The starting design was a 119-residue nanobody (VHH) modelled against killer suppression protein HigA from Streptomycetaceae, with its three CDRs and part of its framework lying across the target's strands and neighbouring loops. All structures and binding outcomes described here are predictions, with no experimental measurement behind them.

Target sequence: MDVWYADRKLRKICESEKDLRRTYGAPLAGKVGQRLRALEAAETLEDMRPPALGRCHELTGDREGCLSLHLNANWRLIFSPTEFAEDEQGGLDWSSVTSVTIEGIEDYH

Starting nanobody: EVQLVESGGGVVQPGGSLRLSCAASGFTIKDKQMYWYRQAAGIERELIASISEDGDTKYVDSVKGRFTISRDNSENTMYLQMNSLRAEDTGLYYCATTVIIRGRLTRVWGQGTLVTVSS

Backbone model:
């Protein structure tokens, strides 16, 4: 899929393996890189649906409109569709999503 | 303190035009990706347009060629120019972005502005 970034600083970090390691440390940076490559390789968001790696799922509440990918026990990659179509029930049609935006990487407690 | 406020909604005839505004306060949009959503009665919000910090745009097919998203970083405001409006464009229009509030990624929404397309 086309991978966009929510802000300029996040883009610079995520596009540099060196900056990823500096920002998150080598183990977590490796997981972030793996998830970004999986998103880039996917044809649509449907390819990310479990049992695919990362337990990809939609978020609710203060992050409605976003999705989560598991990085480790505590950390998540948060992203959203950059464009999509709704299904007949008004929910997100994952197979219509061909572009995603990386919103951030956060510690999930 | 972080807030988005939409304006410019109203009633127009089919084929008419409207220009929506999304004014941001409590943060600057200049380095942020921004979104327009719409919601028709009885369904969930639909992402219709996105604009990157560098001005790259994407649109859902149903509005492509009719709607134009833009940004004015000096006014801290995003716009949606809507042309050739159709009845199916009727709904509440929201702007959105994602910010960090107290260390947590948070999707911020405006209150919405109503667009009604009717003869």
């Amino acid at each position: 899929m086309d991978v966009w970034y929510a802000d300029r600083k996040l883009r610079k970090i995520c596009e540099s393996e060196k900056d990823l390691r500096r920002t998150y440390g080598a183990p977590l940076a490796g997981k972030v890189g793996q998830r970004l490559r999986a998103l880039e390789a996917a044809e649509t968001l449907e390819d990310m649906r479990p049992p695919a790696l990362g337990r990809c799922h939609e978020l609710t509440g203060d992050r409605e409109g976003c999705l989560s990918l598991h990085l480790n026990a505590n950390w998540r990659l948060i992203f959203s569709p950059t464009e999509f179509a709704e299904d007949e029930q008004g929910g997100l049609d994952w197979s219509s999503v061909t572009s995603v935006t990386i919103e951030g990487i956060e510690d999930y407690h | 303190e972080v807030q988005l406020v939409e304006s410019g909604g109203g009633v127009v005839q089919p084929g008419g035009s409207l220009r929506l505004s999304c004014a941001a306060s409590g943060f600057t949009i200049k380095d942020k990706q921004m979104y327009w959503y719409r919601q028709a009665a009885g369904i969930e919000r639909e992402l219709i347009a996105s604009i990157s910090e560098d001005g790259d745009t994407k649109y859902v097919d149903s509005v492509k060629g009719r709607f134009t998203i833009s940004r004015d970083n000096s006014e801290n405001t995003m716009y949606l120019q809507m042309n050739s409006l159709r009845a199916e464009d009727t709904g509440l229009y929201y702007c959105a972005t994602t910010v960090i509030i107290r260390g947590r990624l948070t999707r911020v929404w405006g209150q919405g502005t109503l667009v009604t397309v009717s003869s």

Residues are numbered sequentially along each chain, not by an antibody scheme. In CDR1, Asp31 and Lys32 formed salt bridges with target Arg8 and Asp7, while Gln33 lay against target Trp4 and Ala6. CDR2 gathered around the same tryptophan through Ser52, Asp56 and Lys58. CDR3 covered the region around target Glu103 and reached the loop carrying target Asp62 and Arg63. Each mutant was compared with its parent, the best design up to that point.

The Asp31Met/Arg107Gln mutant was predicted to bind far more weakly than the starting design. In the parent, Asp31 paired with target Arg8 and Arg107 with target Glu103. Both replacements were uncharged, but the mutant could not be placed reliably on the target, and neither mutation could be singled out.

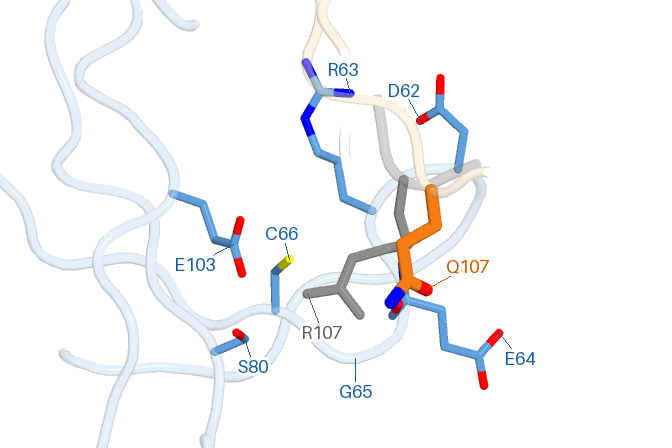
Arg107Gln is shown near target Asp62, Ser80 and Glu103, with the old side chain in gray, the new one in orange and target residues in blue. These views use one predicted model apiece and draw its polar contacts as dashes; the discussion ignores those that don't recur across predictions.

Thr98Lys with Arg107Glu gave a much lower predicted affinity. Both original residues engaged target Glu103, Thr98 by a hydrogen bond and Arg107 by a salt bridge. No dependable binding geometry emerged, so crowding by the longer lysine and repulsion between the two glutamates remained conjectures.

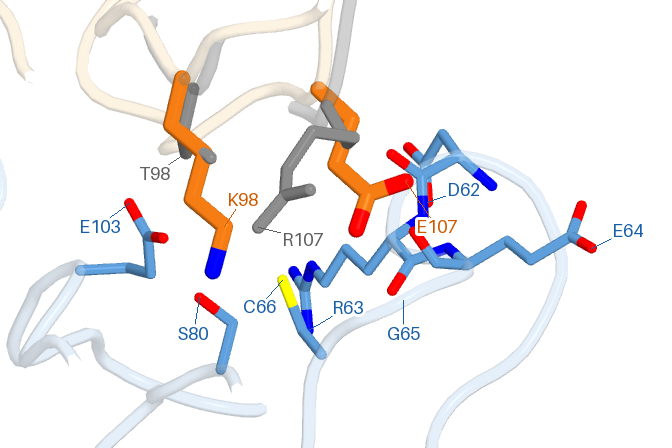
Thr98Lys and Arg107Glu are overlaid on the parent's pose beside target Asp62, Ser80 and Glu103.

A mutant carrying Gln33Asn and Ser50Tyr was also predicted to bind much more weakly. Gln33 had hydrogen-bonded to target Thr101, and Ser50 to the backbone of target Thr82. A tyrosine ring may not have fitted where serine approached the backbone, although the modelled complex was too uncertain to show this.

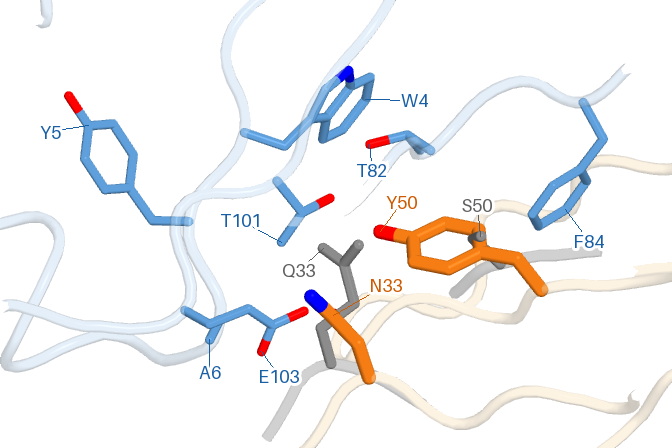
Gln33Asn and Ser50Tyr appear with target Trp4, Ala6, Thr82 and Thr101.

Glu53Phe together with Leu105Trp raised the predicted affinity, and this mutant became the parent. Glu53 had touched target Arg8 and formed a salt bridge with Arg11, whereas the phenylalanine lay along target Tyr5, Ala6, Asp7, Arg8 and Arg11. Trp105 kept the backbone hydrogen bond to target Arg63 and the contact with Gly104, but lacked leucine's contacts with Ile78, Glu103 and Glu106. Binder Arg107 also lost its backbone bond to target Asp62. The broader packing of Phe53 was a plausible source of the gain, though it was not tested alone.

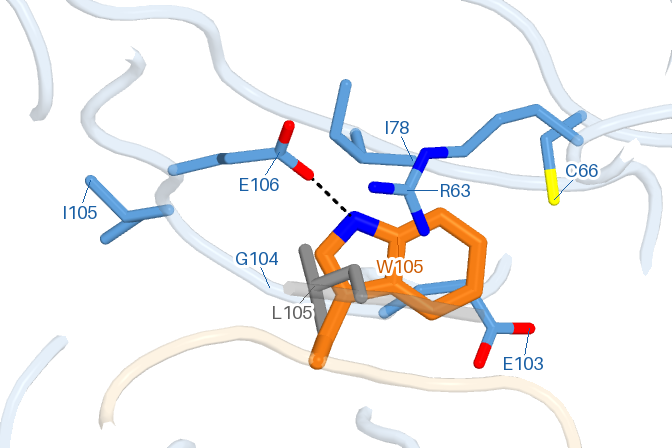
Leu105Trp is drawn among target Arg63, Ile78, Gly104 and Glu106.

Gln33Tyr lowered the predicted affinity. Tyrosine preserved the backbone bond to target Ala6 and added contact with Thr82, but gave up the hydrogen bond to Thr101, while binder Phe53 lost touch with target Tyr5. The ring may have been too bulky to sit here without disturbing its neighbours.

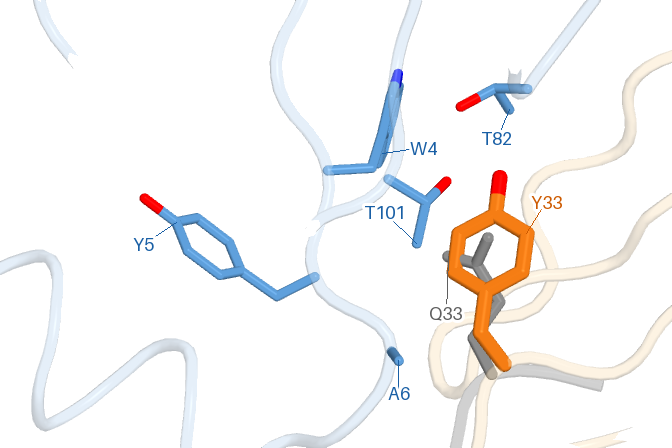
Gln33Tyr is shown with target Trp4, Tyr5, Ala6, Thr82 and Thr101.

With Ser52Val and Arg107Lys, predicted affinity was far lower. Ser52 had rested against target Trp4, and Arg107 had paired with target Glu103. Valine introduced a branched, nonpolar side chain and lysine kept the positive charge, but without a trustworthy model of the complex the cause was unresolved.

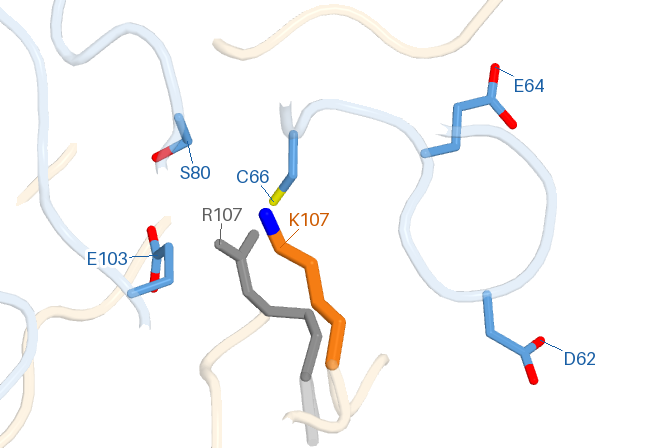
Arg107Lys appears beside target Asp62, Ser80 and Glu103.

The Lys32Arg/Phe53Arg mutant was predicted to bind far more weakly. Lys32 had formed a salt bridge with target Asp7, and Phe53 had lain against a patch that included target Arg8 and Arg11. Another arginine there could have been repelled, an inference drawn from the parent because the mutant's placement was uncertain.

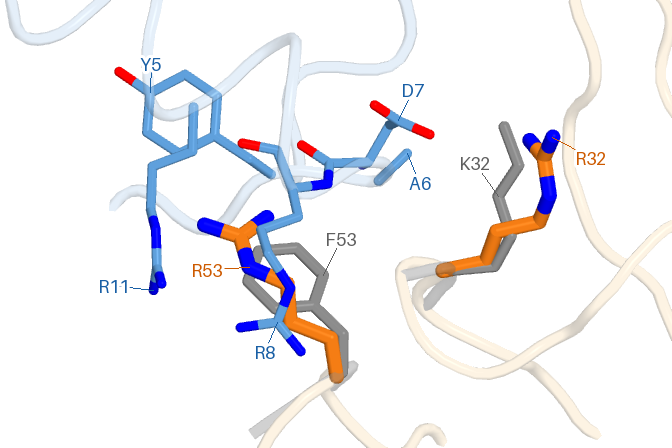
Lys32Arg and Phe53Arg are superimposed on the parent's pose near target Asp7, Arg8 and Arg11.

Thr57Ile with Arg104Tyr left predicted affinity about the same, and the parent was retained. Residue 57 only grazed target Trp4 in either form. Arg104 had formed a salt bridge with target Glu106 while sitting near the positive Arg63, and tyrosine merely brushed target Asp107. Removing an attraction and a repulsion together may have had little net effect.

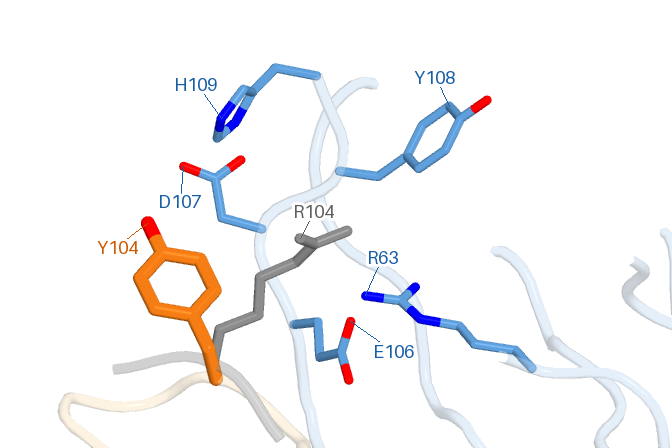
Arg104Tyr is drawn with target Arg63, Glu106 and Asp107.

Predicted affinity was lower for the combination of Asp31Thr and Lys32Leu. The new side chains still touched target Arg8 and Asp7, respectively, but both salt bridges disappeared, as did the one between binder Asp54 and target Arg8. This suggested that packing alone did not replace charge pairing at this patch.

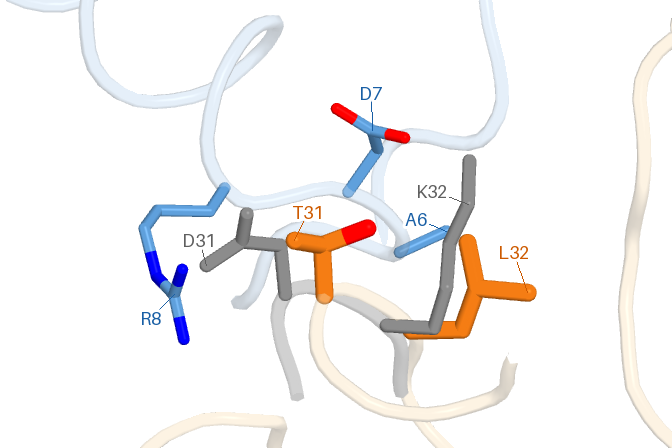
Asp31Thr and Lys32Leu are shown opposite target Ala6, Asp7 and Arg8.

The single mutant Ser52Asn was predicted to bind more tightly and was carried forward. Both residues contacted target Trp4, and the only other change was that binder Phe53 no longer touched target Ala6. The larger amide may have fitted the indole ring better, but the contacts did not explain the gain.

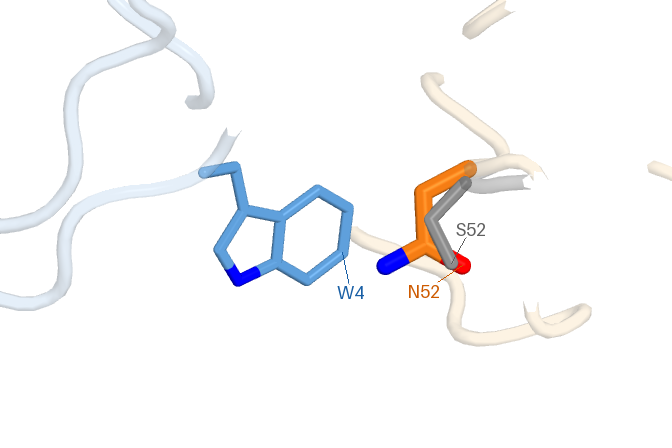
Ser52Asn is shown next to target Trp4.

Gln33Thr and Tyr59His together gave a higher predicted affinity, and both were kept. Threonine retained the contacts with target Trp4 and Ala6 and exchanged the hydrogen bond to Thr101 for one to the backbone of Tyr5. Binder Thr98 also gained contact with target Ala6. Residue 59 stayed at the fringe of target Glu83, so the short hydroxyl side chain at 33 was the likelier contributor, although it was not isolated.

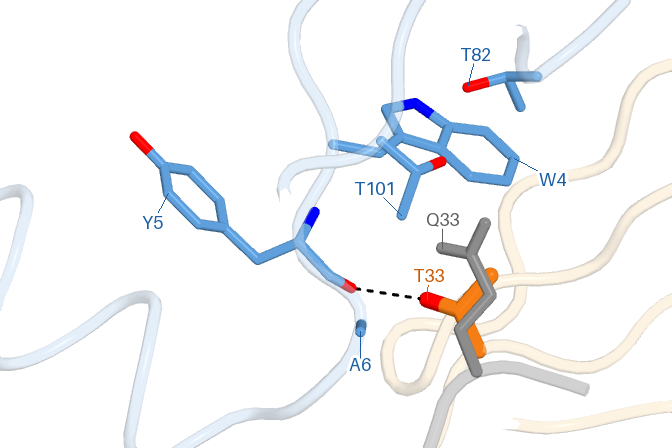
Gln33Thr appears with target Trp4, Tyr5, Ala6 and Thr101.

The Thr33Ala/Asp54Glu mutant was predicted to bind more weakly. Alanine maintained the backbone bond to target Ala6 but lost the hydrogen bond to Tyr5 and the packing against Trp4, and binder Thr98 lost its contact with target Ala6. Asp54 had bridged target Arg8 and Arg11, whereas the longer glutamate paired only with Arg11. Either mutation could have contributed.

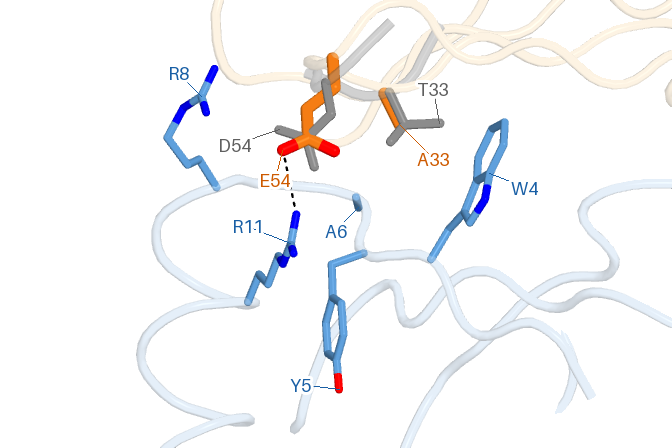
Thr33Ala and Asp54Glu are drawn with target Trp4, Tyr5, Arg8 and Arg11.

Trp105Val combined with Arg107Pro raised the predicted affinity, giving a new parent. By this stage Trp105 touched target Arg63, Cys66, Ile78, Glu103, Gly104 and Glu106. Valine covered just Ile78, Glu103 and Gly104, with backbone hydrogen bonds to Arg63 and Glu106. Proline gave up arginine's bonds to target Ser80 and Glu103 and rested against Arg63, while binder Thr98 shifted its packing from target Ala6 to Glu103 and binder Arg104 met target Arg63. The salt bridge from position 107 was therefore dispensable in this setting. Valine and proline both restrict the backbone and may have helped CDR3 settle against the target.

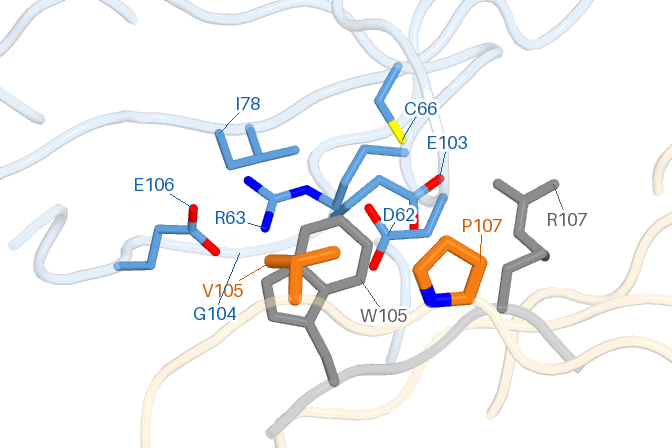
Trp105Val and Arg107Pro are shown among target Arg63, Ile78, Glu103 and Glu106.

Predicted affinity was essentially unchanged by Asp54Leu with Thr57Ile, and neither was retained. Leucine lost the salt bridges to target Arg8 and Arg11 and scarcely reached either, while residue 57 remained marginal to target Trp4. Those bridges apparently added little, perhaps because water competes well for surface charges.

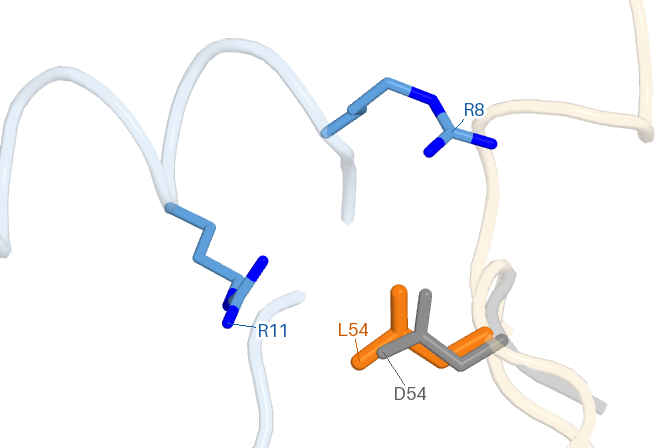
Asp54Leu appears beside target Arg8 and Arg11.

The mutant with Asp31Trp and Lys58Asn was predicted to bind far more weakly. Trp31 kept the backbone bond and packing with target Arg8, but that arginine lost its salt bridges to both binder positions 31 and 54. Lys58 had paired with target Asp2 and stretched across Trp4, Thr82, Glu83 and Ser99, whereas the shorter, neutral asparagine reached only Glu83. Its hydrogen bond there evidently did not offset the combined losses.

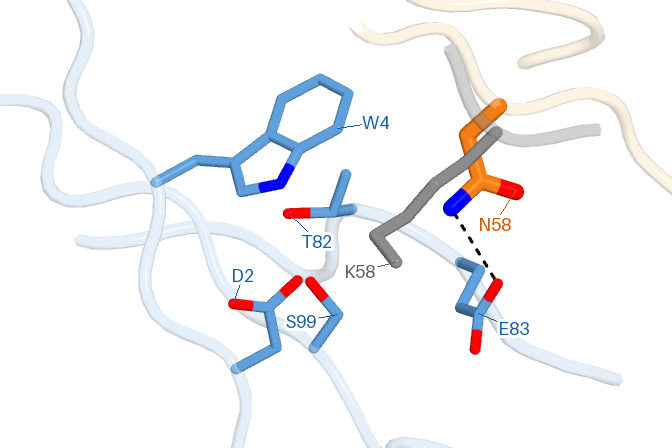
Lys58Asn is drawn with target Asp2, Trp4, Thr82, Glu83 and Ser99.

Ser50Asn plus Arg104Thr lowered the predicted affinity. Asn50 still hydrogen-bonded to the backbone of target Thr82. Thr104 removed a positive charge near target Arg63 but also most of the packing against it, and binder Thr98 no longer packed against target Glu103. Looser CDR3 contact may have outweighed the relief of repulsion, though a cost from the larger residue at 50 was not excluded.

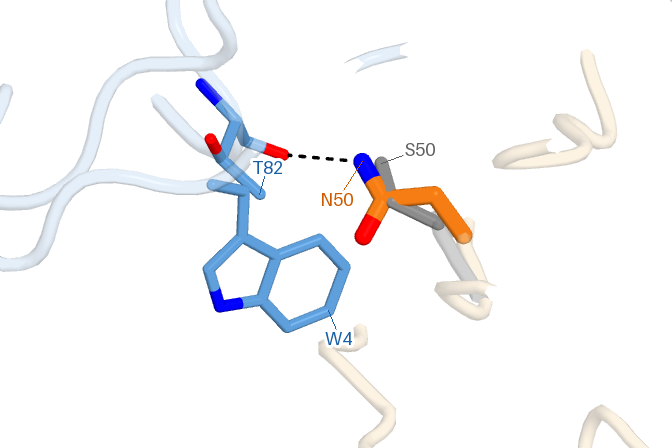
Ser50Asn is shown near target Trp4 and Thr82.

Ile100Asn made no appreciable difference to predicted affinity and was not carried forward. Isoleucine had only skimmed target Glu103 and Gly104, and asparagine made no consistent contact, as expected of a peripheral position.

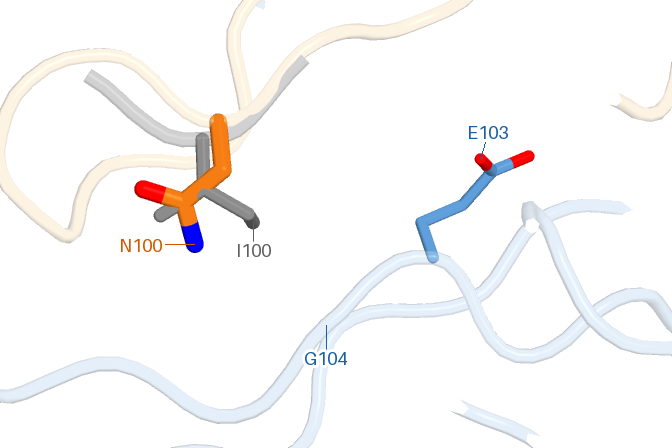
Ile100Asn appears with target Glu103 and Gly104.

For Lys32Gln with Thr33Phe, predicted affinity was much lower. Gln32 largely lost lysine's contact with target Asp7. Phe33 still lay against target Trp4 and Ala6 but had no hydroxyl to offer the Tyr5 backbone. Although binder Phe53 regained contact with target Ala6 and binder Glu44 was no longer near the like-charged target Glu64, binder Tyr35 lost its hydrogen bond to target Glu103 and binder Leu47 its contact with target Thr82. As with tyrosine, a ring at 33 may have displaced the surrounding interface.

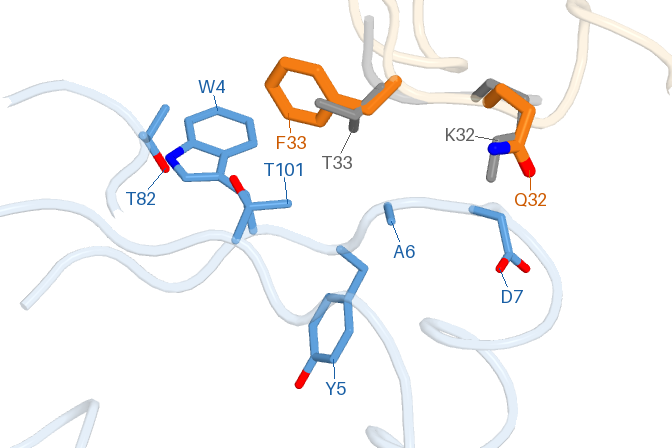
Lys32Gln and Thr33Phe are drawn with target Trp4, Tyr5, Ala6 and Asp7.

The Asn52Gly/Phe53His mutant was predicted to bind much more weakly. Asn52 had contacted target Trp4, and Phe53 had covered target Tyr5, Asp7, Arg8 and Arg11. Glycine has no side chain and histidine is smaller and more polar than phenylalanine, so lost packing was plausible, but no reliable complex was obtained to confirm it.

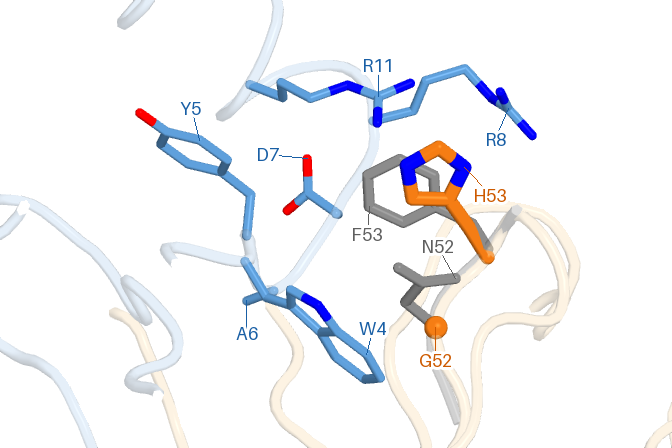
Asn52Gly and Phe53His are overlaid on the parent's pose beside target Trp4, Tyr5, Arg8 and Arg11.

The best design overall carried Gln33Thr, Ser52Asn, Glu53Phe, Tyr59His, Leu105Val (by way of tryptophan) and Arg107Pro. It was predicted to bind far more tightly than the starting design, and its interface was modelled with confidence.

Final nanobody: EVQLVESGGGVVQPGGSLRLSCAASGFTIKDKTMYWYRQAAGIERELIASINFDGDTKHVDSVKGRFTISRDNSENTMYLQMNSLRAEDTGLYYCATTVIIRGRVTPVWGQGTLVTVSS

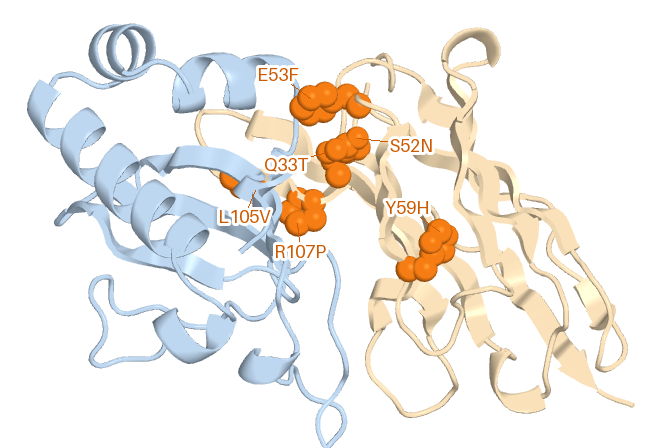
The whole final complex is shown with the target in pale blue, the binder in pale orange and the side chains that differ from the start as orange spheres.

Taken together, the predictions favored a binder that fitted closely along the target segment from Trp4 to Arg11. This meant a small hydrogen-bonding threonine at binder position 33, asparagine at 52 against target Trp4, and phenylalanine at 53 across target Tyr5 and the two arginines. They also favored keeping Asp31 opposite target Arg8, Lys32 beside target Asp7 and the long, positive Lys58 reaching target Asp2. On the neighbouring surface, the preferred design bonded to target Glu103 through Tyr35 and Thr98, held the target Thr82 backbone through Ser50, and paired a compact valine at 105 with proline at 107. Binder positions 54, 57 and 100 tolerated the substitutions that left the rest of this interface in place. The predictions disfavored aromatic rings at 33, as well as mutants that enlarged residue 50, put arginine or histidine at 53, or removed the charge at 31 or 58. Most of these preferences came from paired mutations, and only the predicted benefit of Asn52, the cost of Tyr33 and the tolerance of Asn100 were seen in isolation.